Researcher: What surface does the binder cover on our target, methylmalonyl-CoA epimerase from Actinomycetes?

The target sequence is: MRRIDHVAIAAHDADAAAQYYEGTLGMRRVRDEEVAETGSRLVWLEPVGMPAGGARFQIVQPLRDGPVAEFLSLRGEGLHHVCFAVDDAAAFLAERGEEESALFTGGFGLPCAFLGSAPEGMAVEIVEPAPGAQASPVDPVDPVDPVGAEHPWT

The starting design, an 87-residue minibinder, is: MSPEEIEKLVFMKANEFGGLGSRKLKRIIEQVAAGEEPSPEDVELLRALFEFLAEEKPDERPQLRAYARRKFGANPELLEILEEILS

Folding the sequences together gives this model.
């Protein structure tokens, strides 16, 4: 079964972009990483109390010139792509006549690729989750119980 | 890598540019291959794509040069730019 893994938002400053979702929509930051292969900082957000396998937000901040920096230059901040989790990324590409050598290491250190046959105006990514992590590499349901503080909104 | 496989790689890597890939870069490549003159903005997008390809896939540079010759042979100035990037 395929699921939506994340929606990606390109931003000049991932911390500034995250503030809206954290403050207005009650999302929380579950990961903040730099991916050397793509030269991007990724800030991952999830709604508090999200069920296992729920879709995440990925805020992408380019740290060098490249595809996301060019996107920001020409389109401004906004929706960049939608990513779907698949069981076997290489097999998925092969079955659809896509090129397996386009696989790259993305967020969470996982194999990713963008589909070349995406609909016009869309960018569609696939990701292969870690073995044994059927729904998501990070299970968002644990953490937060409002540990602490009451969340005014949740 | 076959000519078909290298073209798929190019389009997959173009889509790392978000919707610019599927909307603009694919169309620009097809229009220039058909002999249309690219705008300066289109040339800059193509430059950005091939710089990205050259950096990400250095072992594929000979195949990418062959691809550029097939697609952009009608525009010698653009081809010279892209071949330098892919050198």
């Amino acid at each position: 079964m395929r699921r939506i893994d994340h929606v990606a938002i390109a931003a000049h400053d991932a911390d500034a972009a995250a503030q809206y979702y954290e403050g207005t929509l009650g999302m929380r930051r579950v990961r903040d990483e730099e991916v050397a292969e793509t030269g991007s900082r990724l800030v991952w957000l999830e709604p508090v109390g999200m069920p296992a396998g729920g879709a995440r937000f990925q805020i992408v901040q380019p740290l060098r010139d490249g595809p996301v920096a060019e996107f920001l230059s020409l389109r401004g901040e906004g929706l960049h792509h939608v990513c779907f989790a698949v069981d076997d990324a290489a097999a998925f590409l092969a079955e659809r006549g896509e090129e397996e050598s386009a696989l790259f290491t993305g967020g969470f250190g996982l194999p990713c690729a963008f589909l070349g046959s995406a609909p016009e105006g869309m960018a569609v990514e696939i990701v292969e989750p870690a073995p044994g992590a059927q729904a998501s590499p990070v299970d968002p349901v644990d953490p937060v119980d409002p540990v602490g503080a009451e969340h005014p909104w949740t | 890598m076959s000519p078909e496989e290298i073209e798929k790689l190019v389009f997959m890597k173009a889509n790392e540019f978000g919707g610019l890939g599927s909307r603009k870069l694919k169309r620009i490549i097809e229009q220039v291959a058909a002999g249309e003159e690219p705008s300066p903005e289109d040339v800059e997008l193509l430059r950005a794509l091939f710089e990205f390809l050259a950096e990400e896939k250095p072992d594929e540079r000979p195949q990418l040069r062959a691809y550029a010759r097939r697609k952009f042979g009608a525009n010698p100035e653009l081809l010279e730019i892209l071949e330098e990037i892919l050198s």

Modeller: It covers a patch of helices, strands and loops, where the target's nonpolar P67, A102, F104 and F114 lie among acidic E70, E99 and E120. The binder's first helix makes most of the contacts, joined by its second and third. All structures and mutation effects here are inferred by computation, not measured.

Researcher: What does E5D+L9I do in the binder's first helix?

Modeller: It ranks far worse than the start, with no reliable pose. Binder E5 sits near the target's like-charged E99, and L9 rests against target A102. Aspartate keeps the negative charge while isoleucine branches nearer the backbone, but their effects can't be separated.

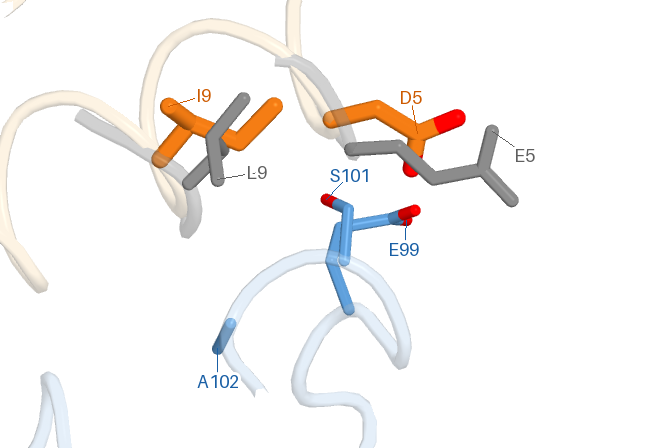
E5D+L9I beside target E99, S101 and A102, with old side chains gray, new ones orange and target residues blue. Throughout, dashed lines are the polar contacts of just the one model drawn; some don't hold up in repeat predictions, and the text doesn't count them.

Researcher: And L20T, in the second helix?

Modeller: A large predicted loss. Leucine lies against the target's F71, L74 and R75. Shorter, more polar threonine may cover them poorly, though the complex is too uncertain to show that.

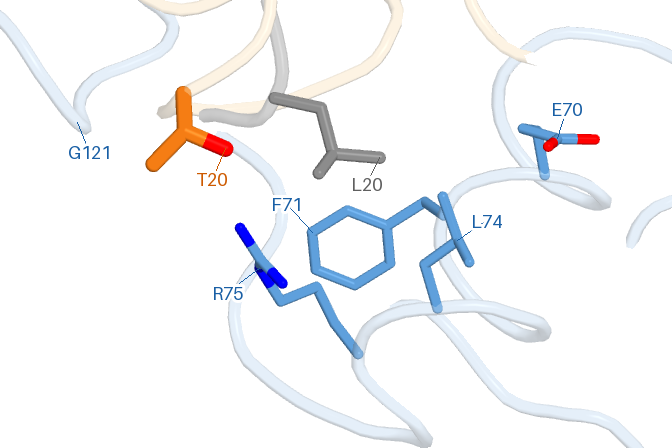
L20T overlaid on the starting pose, near target F71, L74 and R75.

Researcher: How does M12R+E16M fare?

Modeller: It ranks worse. Binder M12 nestles among target L93, E98, E99 and A102. Arginine instead forms a salt bridge with E99 and a hydrogen bond to S101, leaving L93 and E98. Binder M16 keeps glutamate's contacts with target P67 and F104 but loses F114 and the backbone hydrogen bond to H80. The pose shifts, and the new polar bonds apparently don't repay what is lost.

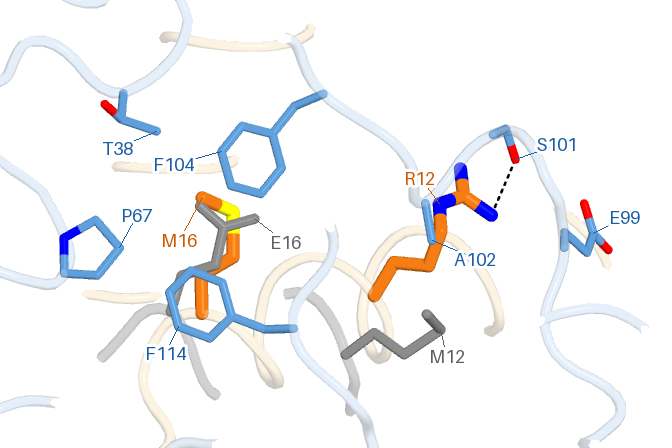
M12R+E16M with target P67, E99, S101, F104 and F114.

Researcher: What about F11P+F17D?

Modeller: That is expected to hurt badly, and no dependable pose emerges. Binder F11 only grazes target G116, but proline could disrupt the first helix. F17 leans on target P67 and E70, so aspartate would replace a ring with a charge that E70 repels. Either could be responsible.

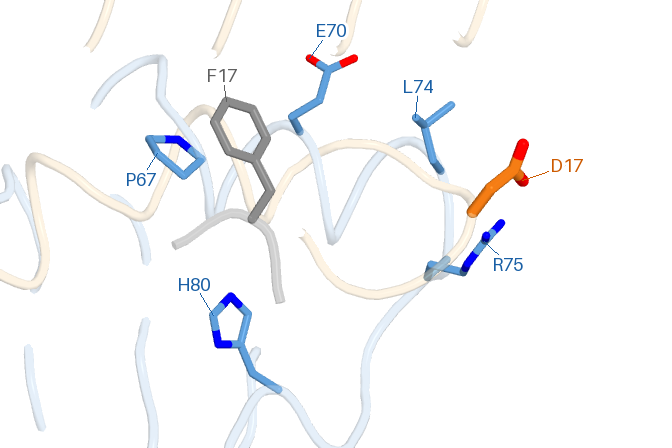
F17D overlaid on the starting pose, near target P67 and E70.

Researcher: Next, L9M?

Modeller: The variant is predicted to bind much more weakly, with its placement unresolved. Methionine is also nonpolar, so leucine's particular shape may matter against the target's small A102.

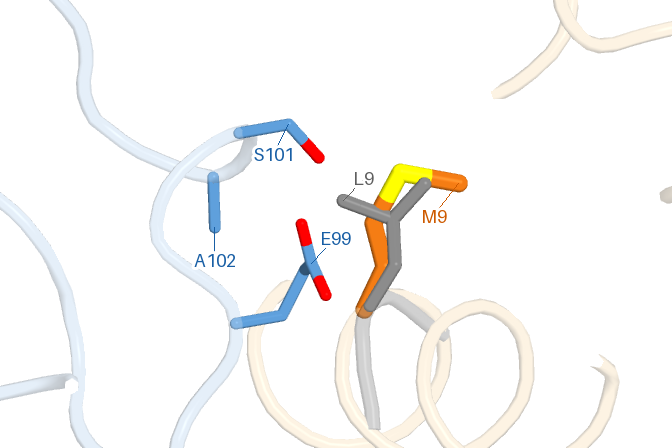
L9M overlaid on the starting pose, near target E99, S101 and A102.

Researcher: What comes of G18V+R23K?

Modeller: A steep predicted loss, without a credible pose. The backbone of binder G18, in a loop, hydrogen-bonds to target H80, and R23 touches target E120 and G121. Valine could strain the loop, and lysine lacks arginine's flat tip, but neither is tested alone.

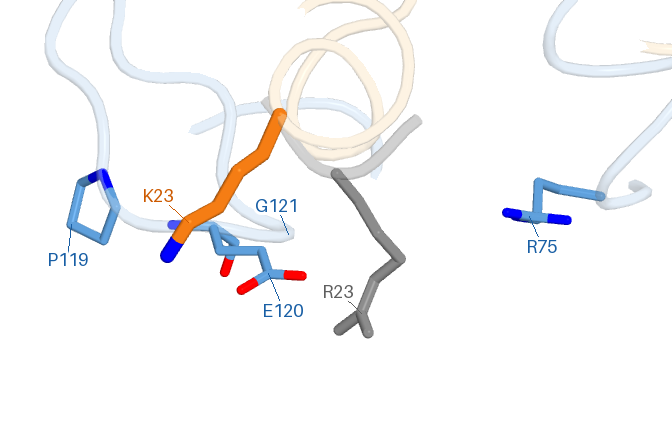
R23K overlaid on the starting pose, near target E120 and G121.

Researcher: And M12F+S22A?

Modeller: This pair ranks far worse, and its docking is uncertain. Phenylalanine puts a rigid ring where methionine fits between target L93 and A102. Alanine removes the hydroxyl from binder S22, which hydrogen-bonds to the backbone of target P119, G121 and M122. This variant alone can't apportion the loss.

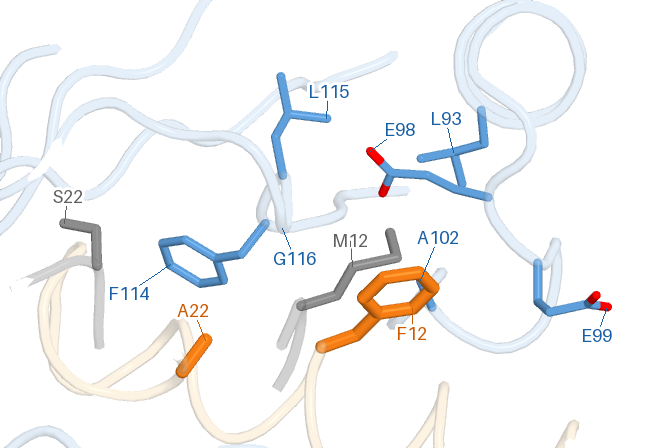
M12F+S22A with target L93, E99, A102 and F114.

Researcher: How about M12K?

Modeller: It is expected to hurt greatly, leaving no settled pose. The target's E98 and E99 might seem to invite lysine, but methionine also touches L93 and A102, where a charge is probably costly.

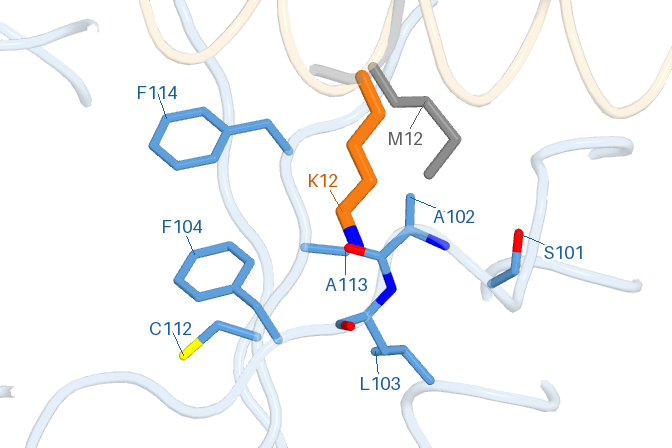
M12K overlaid on the starting pose, near target A102, F104 and F114.

Researcher: What does L45A+A48S do in the third helix?

Modeller: Predicted binding is much weaker, and the pose is unreliable. Both binder residues contact target E70, and L45 also reaches L74. Shrinking one and making the other polar plausibly erodes that packing.

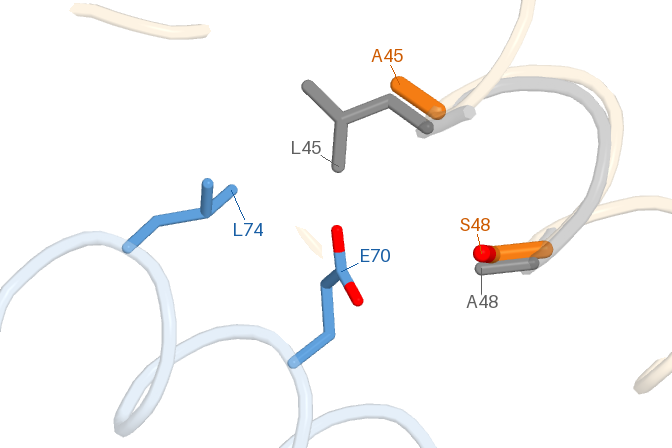
L45A+A48S with target E70 and L74.

Researcher: And E16D?

Modeller: It ranks far worse, with no clear placement. Binder E16 lies along target P67, F104 and F114. Aspartate keeps the charge but is a carbon shorter, which suggests that reach across this nonpolar surface matters.

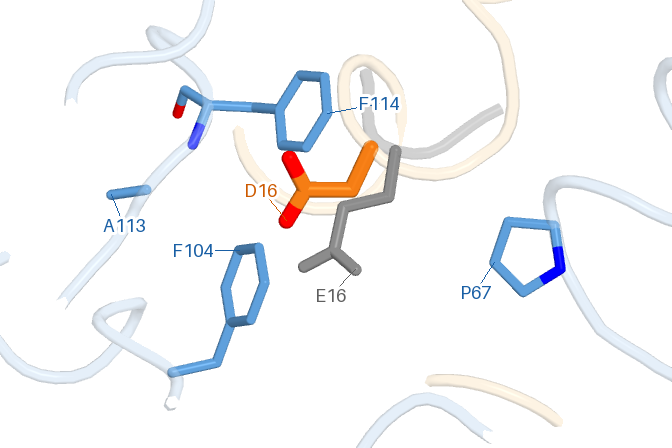
E16D overlaid on the starting pose, near target P67, F104 and F114.

Researcher: What about M12R alone?

Modeller: A large predicted loss, with no trustworthy pose. Like lysine, arginine seems a poor substitute beside target L93 and A102. It did less damage when paired with E16M, so methionine at binder position 16 may have cushioned it.

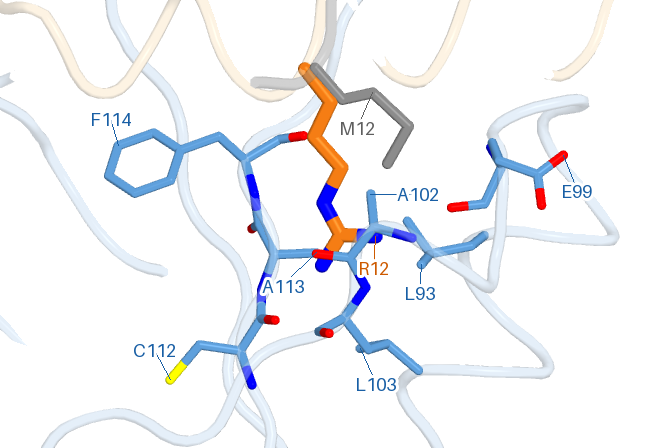
M12R overlaid on the starting pose, near target L93, E99 and A102.

Researcher: Then E5G+F17W?

Modeller: The pair is expected to hurt severely, and the complex is poorly defined. Glycine removes a negative charge near target E99 but can loosen a helix. Tryptophan may be too bulky against target P67 and E70. Their shares are unknown.

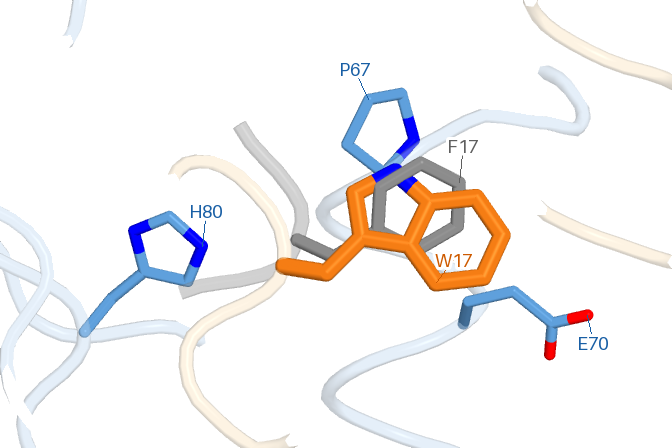
F17W with target P67, E70 and H80.

Researcher: How does M12L+K13G do?

Modeller: Far worse in the ranking, with no convincing pose. Leucine changes the shape presented to target L93 and A102. Binder K13 touches A102 and hydrogen-bonds to its backbone, and glycine strips away that side chain, so leucine can't be singled out.

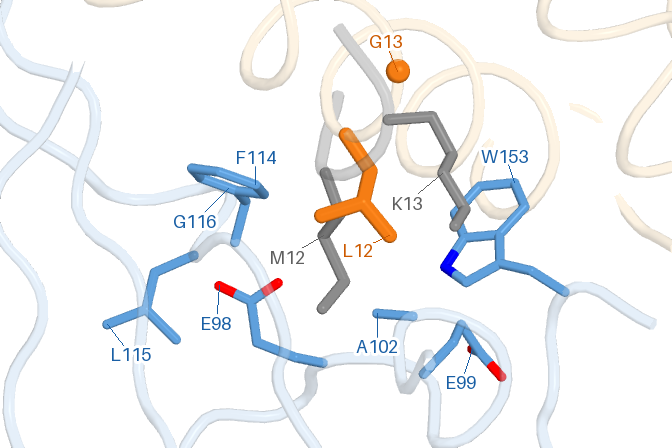
M12L+K13G with target E98, E99, A102 and F114.

Researcher: And S22A alone?

Modeller: A predicted gain, making this variant the current lead. Alanine gives up serine's hydrogen bonds to the target loop and has no stable contact of its own. Elsewhere, binder R23 gains a salt bridge with target E120, binder E55 gains one with target R64, and binder K26 hydrogen-bonds to the backbone of target G116. Binder L20 leaves target F71, L74 and R75, so those contacts alone don't explain the L20T result. Releasing the loop may permit a better fit, and M12F now looks the likelier cause of the earlier pair's loss.

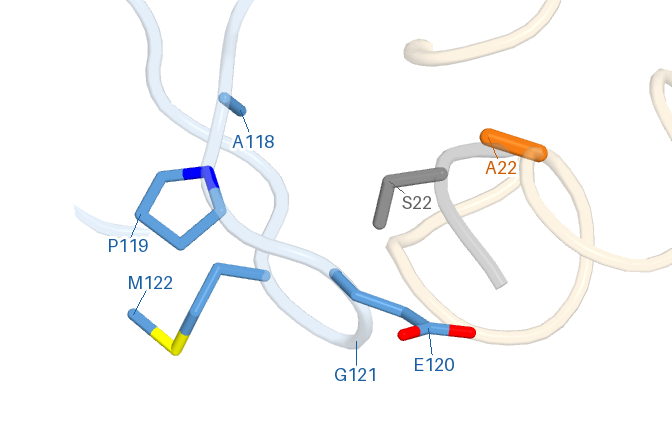
S22A beside target P119, E120, G121 and M122.

Researcher: With S22A carried forward, what does E16F do?

Modeller: It is predicted to bind far more weakly than the current lead, with no secure pose. A ring might seem suited to target F104 and F114, but this site may need a slimmer, more flexible chain.

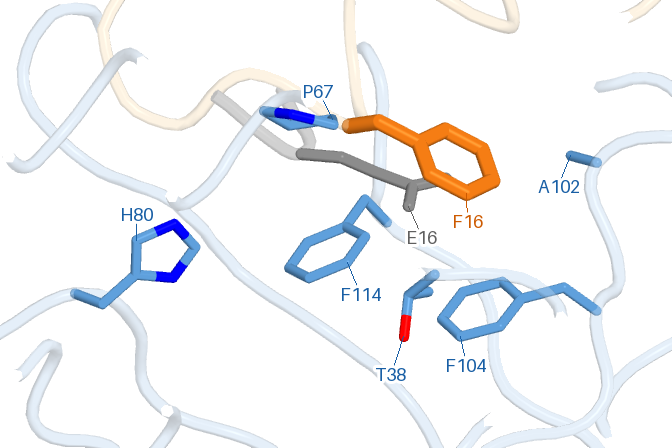
E16F with target P67, H80, F104 and F114.

Researcher: What about L9A on the current lead?

Modeller: It ranks far worse, and the pose is indeterminate. Alanine probably leaves a gap against target A102. Together with L9M, this suggests that both size and shape count here.

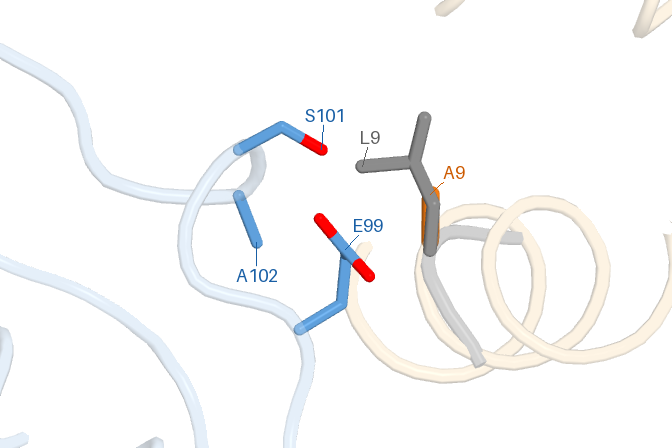
L9A overlaid on the current lead's pose, near target E99, S101 and A102.

Researcher: And E5R+E16M on the current lead?

Modeller: It is expected to help, and both mutations are kept. Binder R5 lies against target E99 and forms a salt bridge, replacing a repulsion. Binder M16 retains the contacts with target P67, F104 and F114 and the backbone hydrogen bond to H80, without bringing a charge to that nonpolar surface. Both make chemical sense, but this variant doesn't divide the credit.

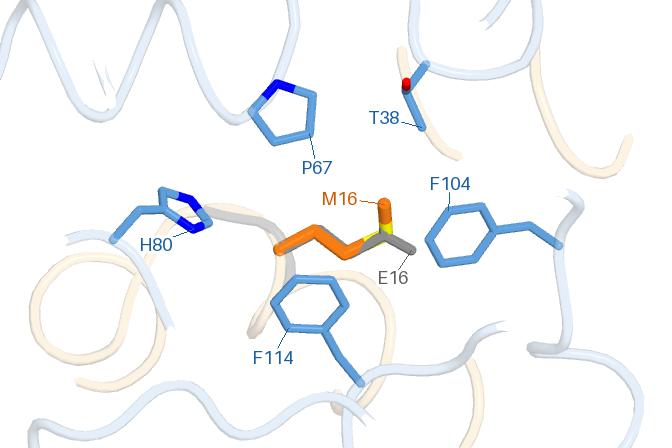
E16M with target P67, H80, F104 and F114.

Researcher: Which design ranks best overall?

Modeller: The one carrying E5R+E16M+S22A, which ranks far better than the start and has a confidently predicted interface.

Its sequence is: MSPERIEKLVFMKANMFGGLGARKLKRIIEQVAAGEEPSPEDVELLRALFEFLAEEKPDERPQLRAYARRKFGANPELLEILEEILS

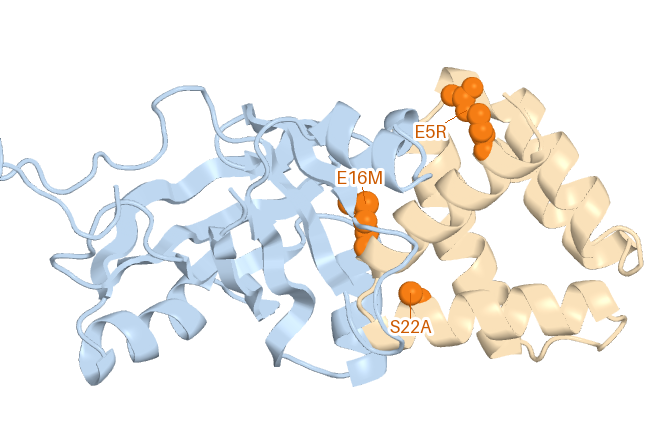
The final complex, with the target pale blue, the binder pale orange and side chains that differ from the start as orange spheres.

Researcher: So what does this target want from a binder?

Modeller: The predictions favor a closely fitted first helix: binder L9 against target A102, M12 between target L93 and A102, and a long, flexible chain such as M16 across target P67, F104 and F114. Binder K13 and N15 add hydrogen bonds to the target backbone. Binder F17, L45, A48 and F52 cover target P67 and E70, though none is probed alone.

Around these, the favored design pairs opposite charges, binder R5, R23 and E55 with target E99, E120 and R64, and has alanine rather than serine at binder position 22. The predictions argue against replacing L9, putting a charge at 12, using a short acid or a bulky ring at 16, or placing threonine at 20.